A patch of leucine, isoleucine, methionine and aromatic side chains offers a binder few charged partners, so recognition has to come largely from fitting one nonpolar surface against another. That was the problem at this site on the Zona occludens toxin N-terminal domain-containing protein, where a hydrophobic helix lies beside a set of strands.

Target sequence: MISFYSGTPGSGKSLKMAKEVVMWLKTFKKNVIANVEIDRDYILKGKQGGEFFYLANEEFSPDYFYEYAIKYHDIGKEHQTLIVVDEAQTIFSPSAVKLFSQKEPRYRQNWLDFFTQHRHLGFDIILISQFDRLIDPQVRCLFEYNFVHRKANNFGLLGQIFTLMHISLFVQIQKWYGMNEVCSKTFYTYSKKYAKIYNSYAFREKVIEILTQKYGSKKMEELMGFKNAKKVS

Starting minibinder, 81 residues: VPEENARAFAKLMVEEAPQLSNARILQIITAVEESDDPAFTPRAKRKFARQFREVLENQRAGRPPDPRREENFASALRDVQ

Folding the sequences together gives this model.
Amino acid sequence: MISFYSGTPGSGKSLKMAKEVVMWLKTFKKNVIANVEIDRDYILKGKQGGEFFYLANEEFSPDYFYEYAIKYHDIGKEHQTLIVVDEAQTIFSPSAVKLFSQKEPRYRQNWLDFFTQHRHLGFDIILISQFDRLIDPQVRCLFEYNFVHRKANNFGLLGQIFTLMHISLFVQIQKWYGMNEVCSKTFYTYSKKYAKIYNSYAFREKVIEILTQKYGSKKMEELMGFKNAKKVS
Amino acid sequence: VPEENARAFAKLMVEEAPQLSNARILQIITAVEESDDPAFTPRAKRKFARQFREVLENQRAGRPPDPRREENFASALRDVQ
């Protein structure tokens, strides 16, 4: 199954991604391959579970997954490994496809061939981006569901009550891709457990490194120290 | 609202309610009573308004919170469509 997770920053889509990763590693005891770092030891707490494989964006290729399935899968059996691609537009946007096709003329077709066969290879796939329109149209045609994630504090009376109580409310709307029909809606709230699992610390460290290269370490220390000292109380 | 979500949300509401000022609780009651949101049946509105009025009255009187407040919030949430 190819699922698309959409939503703006702060929409709660990472909480739902984290919940799915926990289910695969802990409950199903099956492996996860992702371009986000997670704390597997925090999830499993010394118990047995699936393995987690971090891949950088440039390591994602159809050949990697074909070799993985040959080595580790029972070919023809579904639901053996979860693939999670955060910021999927970095790999699968129209501009990314055009760029990568300059050196690999079959870039799009090689990925479409893989996605067409993903079930027989034993993969379930989650692609994550802000909007489905950021993804190449031919790749989008292979999505089964669009899971739309929104902060729901602006929606209806329930959102208003939660806002007045200082509680974040989120909604996941499952839509059939291509038909734009709502299959289900699920409301949920912030979970510290799941927020810790996807550990944005690794992304935070990379972003801080980029900002430090731009502004210098003295300026970054000053700005980050000001933020910590600005804590009111 | 499905049962497991209603319980989780009720737990958060119980945890946050003591943090609310009397003015904020009145804002919530007013929002509930004046809303025409179709997701809230008249019964759901009455349950929420009653629960927040009870929180307000206990807070004003210095009385301890109702020990059944989590279940009462969950009951109100289950009536939200």

The target's helix presented L157, L158, I161, F162, L164 and M165, a loop added I167, and the strands supplied L169, F187, Y188 and T189. The binder's first helix reached across to the strands, while its second and third helices and nearby loops covered the target's helix.

All structures and binding effects described here were computed, and none was measured. Each step tested swaps in the binder against the reference, the best design up to that point.

## Step 1: F9Y and E16A

Swapping F9Y and E16A in the first helix left predicted affinity about level. The tyrosine formed a hydrogen bond to the backbone of target F187 but gave up packing against L169, F187 and Y188. A16 kept target I167 and added M165. These changes may have cancelled, and the reference stood.

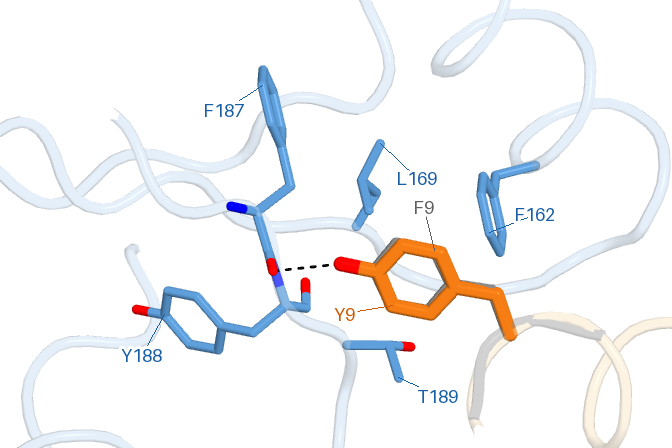
F9Y near target F162 and F187, with the old side chain gray, the new one orange and target residues blue. These views use one predicted model apiece and draw its polar contacts as dashes; the text follows the consensus of the predictions, so the two can differ.

## Step 2: E16D and F52M

E16D with F52M also made little predicted difference and was not kept. The shorter aspartate lost target I167. In the third helix, M52 held target M165 but released I161, which binder F48 picked up, suggesting that neighbors could compensate around a flexible nonpolar replacement.

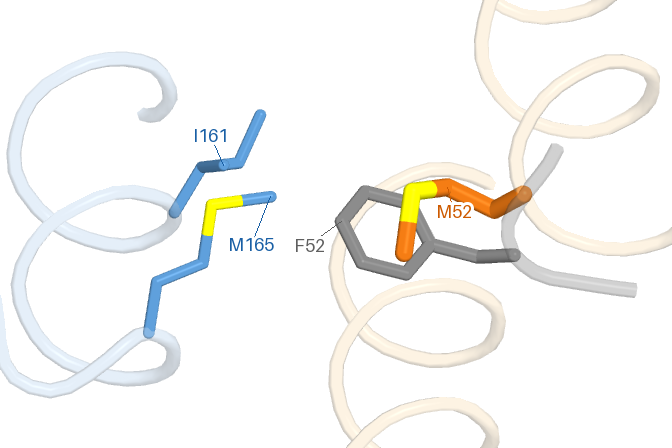
F52M beside target I161 and M165.

## Step 3: L20I and F52R

L20I and F52R brought a large predicted loss. Loop residue L20 had rested on target M165, and F52 on I161 and M165, but the variant could not be placed reliably. Burying arginine's charge there was a plausible cause, though the isoleucine may have contributed.

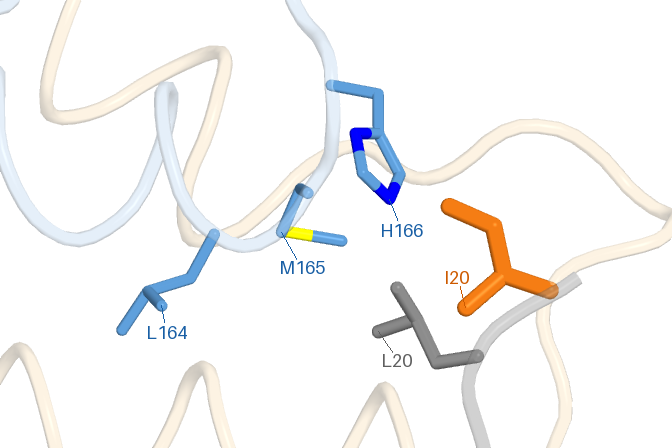
L20I laid onto the earlier pose, near target L164, M165 and H166.

## Step 4: F9Y and L12A

Pairing F9Y with L12A gave a predicted gain and a new reference. This time Y9 kept all of phenylalanine's packing while bonding to the backbone of target F187. One helical turn away, A12 retained target I167 and lost T189. The contrast with step 1 suggested that a smaller neighbor gave tyrosine room to settle.

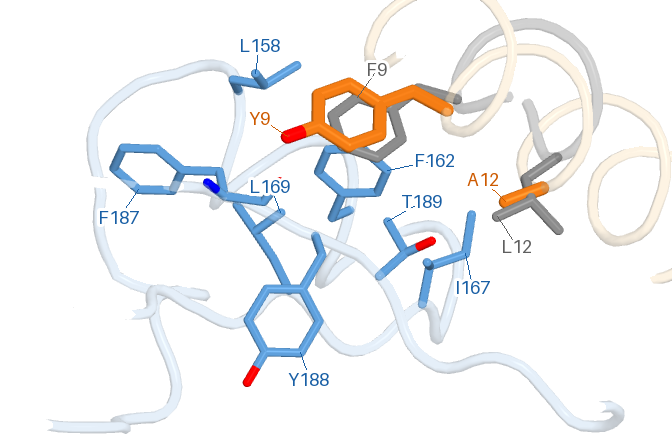
F9Y and L12A among target F162, I167, F187 and T189.

## Step 5: Y9A and L20N

Predicted affinity was far lower with Y9A and L20N, and no dependable complex emerged. Alanine removed the ring that had spanned target F162 and the strands, while asparagine put a polar amide where leucine had met target M165. Either could have undermined the hydrophobic contact.

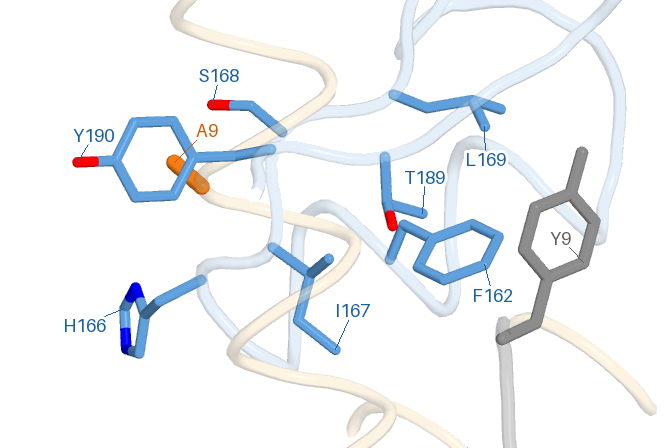
Y9A overlaid on the earlier pose, with target F162, L169 and T189.

## Step 6: N5S and E16Q

N5S with E16Q produced a predicted loss. In the first helix, N5 had hydrogen-bonded to the backbone of target F187, which the shorter serine only grazed. Q16 still met target I167. New links from binder E4 to target K19 and from Y9 to the backbone of target Y188 apparently did not compensate.

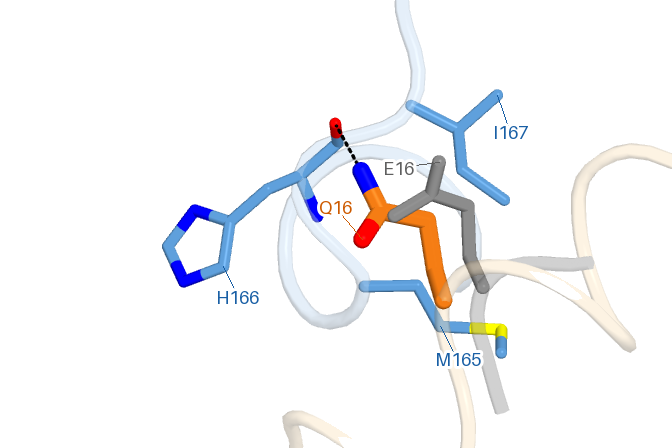
E16Q next to target M165, H166 and I167.

## Step 7: L20Y and S35M

Two loop swaps, L20Y and S35M, sharply lowered predicted affinity. The original residues had touched target M165 and L157, respectively. Both replacements were bulkier, but with the binder's placement uncertain, contacts could not explain the loss.

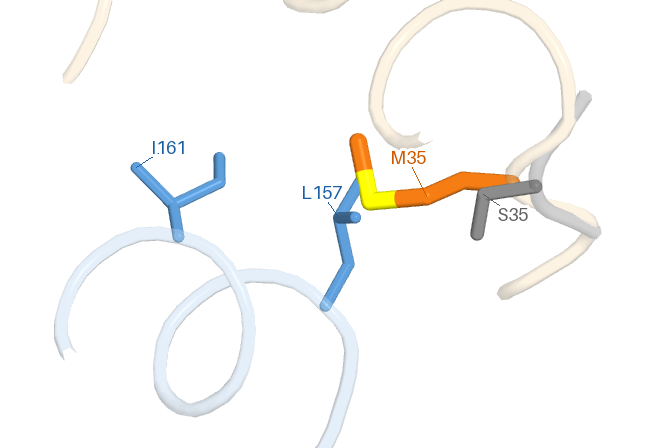
S35M set onto the earlier pose, beside target L157 and I161.

## Step 8: N5V and Y9L

With N5V and Y9L, predicted affinity was higher, and both entered the reference. Both hydrogen bonds to the backbone of target F187 disappeared. Instead, V5 packed against that residue, L9 met target F162, F187 and Y188, and A12 shifted from target I167 to T189. An interface hydrogen bond must repay the cost of shedding water, so nonpolar packing may have been the better bargain.

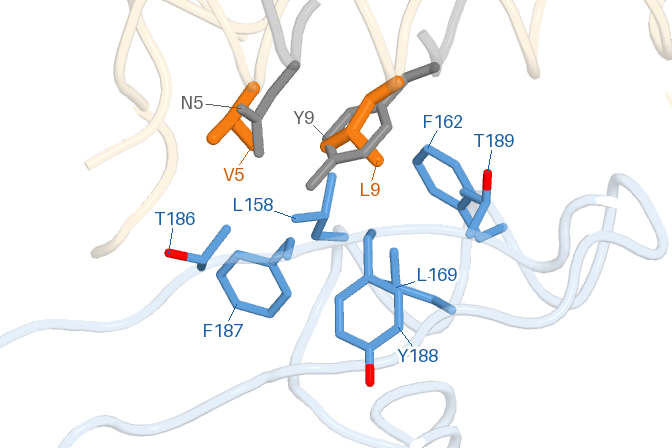
Y9L and N5V facing target F162, F187 and Y188.

## Step 9: E16F and I28Y

A large predicted loss followed E16F and I28Y, leaving no trustworthy binding geometry. E16 had contacted target I167, while I28, in the second helix, had sat against I161 and L164. A rigid ring may have crowded the target's helix, although neither swap was tested alone.

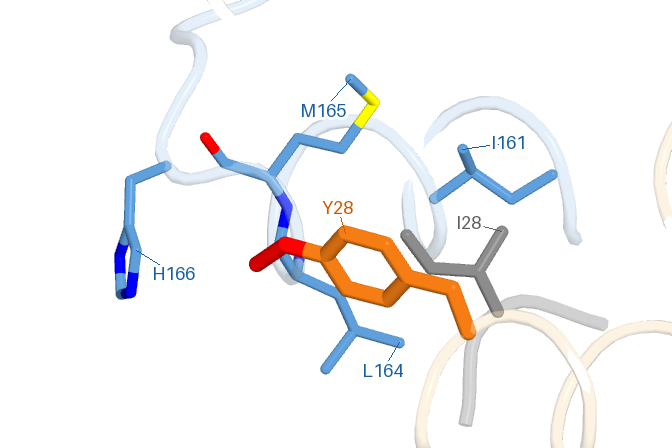
I28Y with target I161, L164 and M165.

## Step 10: Q27I and F52V

Q27I and F52V sent predicted affinity far lower, and the bound arrangement became uncertain. Q27 had only brushed target L164, whereas F52 had covered I161 and M165. Since the longer methionine had been tolerated at 52, valine may have lacked the necessary reach.

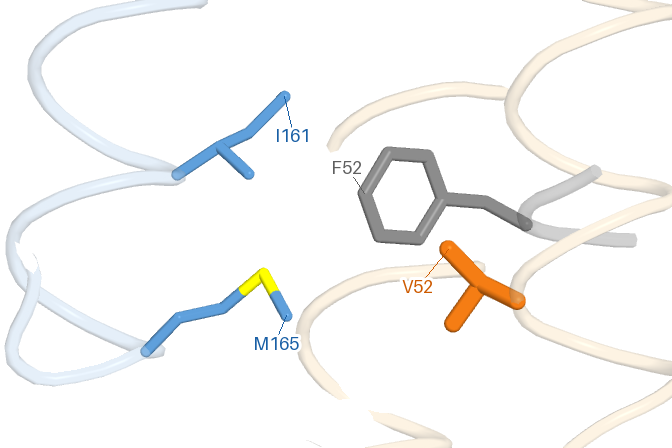
F52V opposite target I161 and M165.

## Step 11: L20Y and Q27G

Combining L20Y with Q27G led to a predicted loss. Y20 still lay against target M165 and position 27 remained marginal to L164, so the contacts offered no clear explanation. Glycine may have destabilized the second helix, or tyrosine may have fitted less well than leucine.

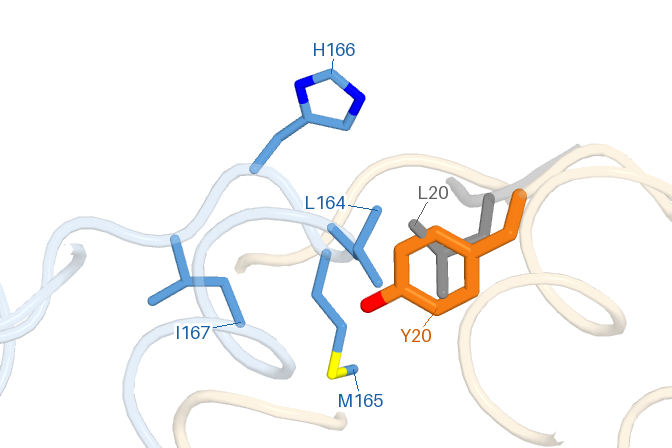
L20Y near target L164, M165 and I167.

## Step 12: A31R and S35W

Predicted affinity held steady with A31R and S35W, and neither was retained. R31 turned a glancing contact with target Q160 into packing and a hydrogen bond, and W35 stayed on L157. Binder I28 lost target I161, perhaps offsetting this. The tolerated tryptophan argued against size at 35 as the sole trouble in step 7.

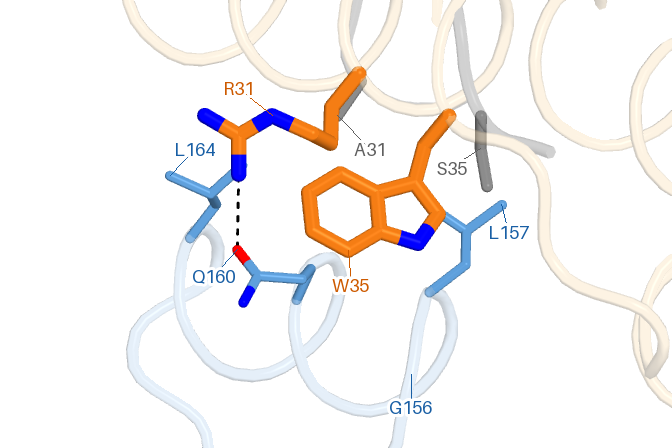
A31R and S35W alongside target L157 and Q160.

## Step 13: A12F and S35L

A12F and S35L caused a large predicted loss. F12 added target L169 and Y188 to its T189 contact, while binder L9 traded Y188 for L169. L35 remained on target L157. The ring may have pushed L9 from a better position, a reminder that extra contacts need not mean a better fit.

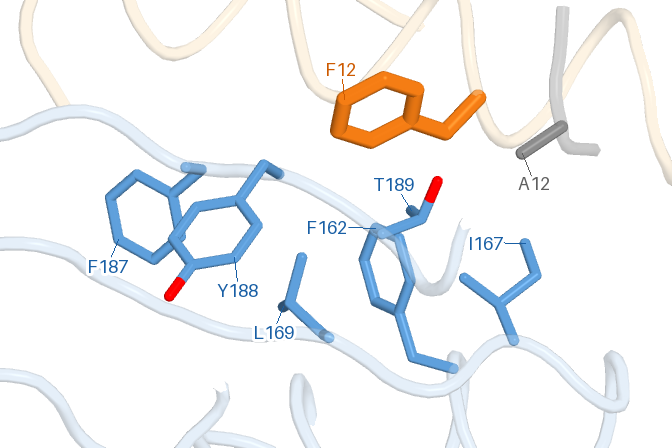
A12F against target L169, Y188 and T189.

## Step 14: V1M and E16R

V1M and E16R delivered a predicted gain, and the variant became the reference. M1 lightly touched target L158 and F187, where valine had made no lasting contact. R16 kept target I167 and added M165, possibly laying its long carbon chain across both with its charge exposed to water. The gain could not be assigned to either swap alone.

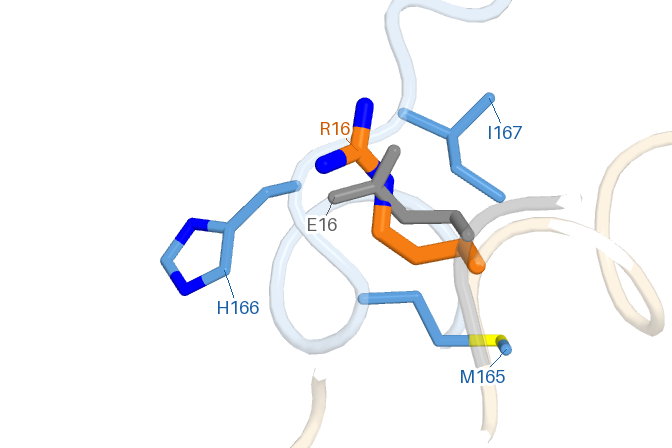
E16R beside target M165, H166 and I167.

## Step 15: M13Y and F52K

Predicted affinity fell steeply with M13Y and F52K, and the binder had no reliable placement. M13 had packed against target F162 and M165, close to the patch covered by F52. Lysine probably suited that greasy surface poorly, like arginine before it, and tyrosine may have added crowding.

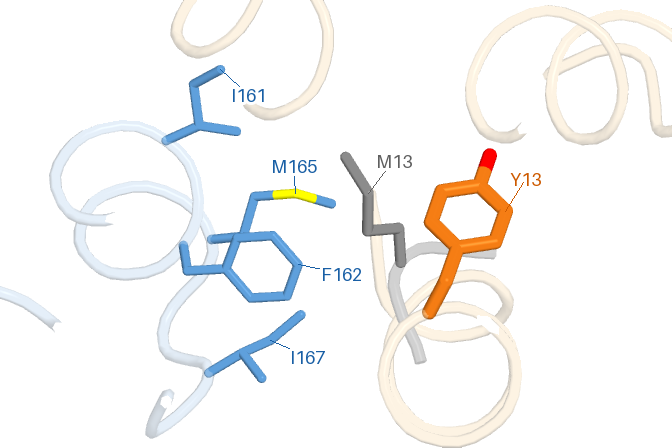
M13Y superimposed on the earlier pose, near target F162 and M165.

## Step 16: A17F and V32I

A17F with V32I was roughly neutral for predicted affinity, so the reference stayed. F17 firmed up a faint contact with target M165, and I32 reached L157 as well as I161. Both positions accepted larger nonpolar groups, but the contacts did not reveal why no benefit followed.

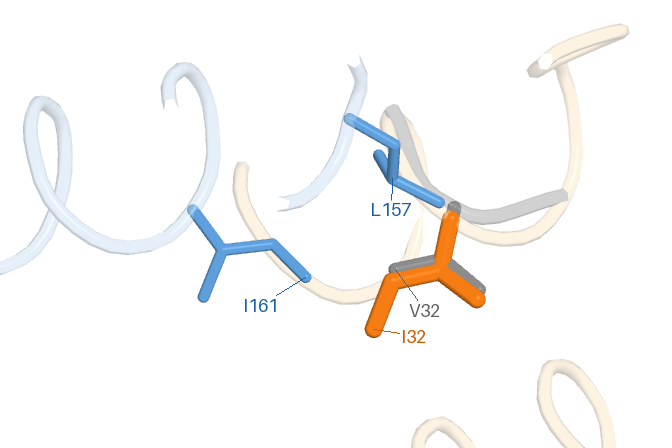
V32I with target L157 and I161.

## Step 17: L9V and F48W

L9V and F48W resulted in lower predicted affinity. V9 kept target F162 but exchanged F187 and Y188 for T189. In the third helix, W48 packed against target L158 and I161, improving on phenylalanine's slight reach to I161. Valine's shorter side chain and weaker helix preference may have outweighed this, or tryptophan may have strained the fold.

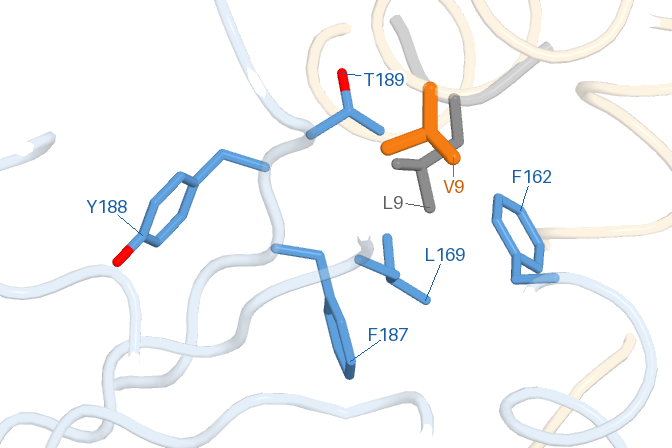
L9V among target F162, F187, Y188 and T189.

## Step 18: I28M and A31S

I28M and A31S left predicted affinity essentially unchanged and were not adopted. M28 kept target L164 and moved from I161 to M165, while binder F52 lost M165. S31 remained as peripheral as alanine. The packing seemed to have been merely redistributed.

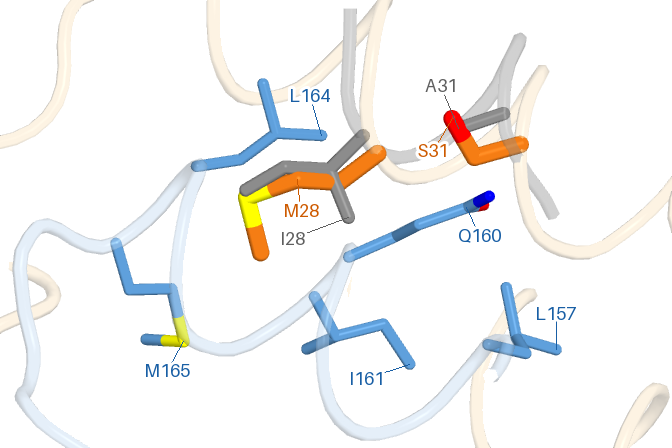
I28M and A31S along target Q160, I161, L164 and M165.

## The resulting design

The best design came from step 14 and carried V1M, N5V, F9L, L12A and E16R relative to the start. Its predicted affinity was far higher than the starting design's, and its interface was modelled with confidence.

Final sequence: MPEEVARALAKAMVERAPQLSNARILQIITAVEESDDPAFTPRAKRKFARQFREVLENQRAGRPPDPRREENFASALRDVQ

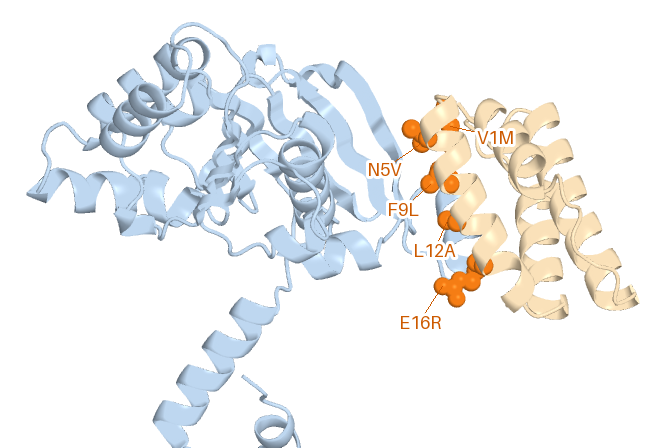
The whole final complex, with the target pale blue, the binder pale orange and side chains that differ from the start as orange spheres.

## What this target wants

The predictions favored nonpolar coverage of the target's helix by binder M13, L20, I28, V32, F40 and F52, with D37 bonding to the backbone of target L157. Toward the strands, they favored modest side chains: valine at 5, leucine at 9 and alanine at 12. Arginine at 16, over target M165 and I167, did well together with methionine at 1. Methionine was tolerated at 28 and 52, and extra bulk at 17, 31, 32 and 35 brought no predicted gain.

Because swaps came in pairs, preferences at single positions remained inferences. With that caution, the predictions argued against charged or short residues at 52, side chains smaller than leucine at 9, aromatic rings at 12, 13 or 28, and replacing the leucine at 20.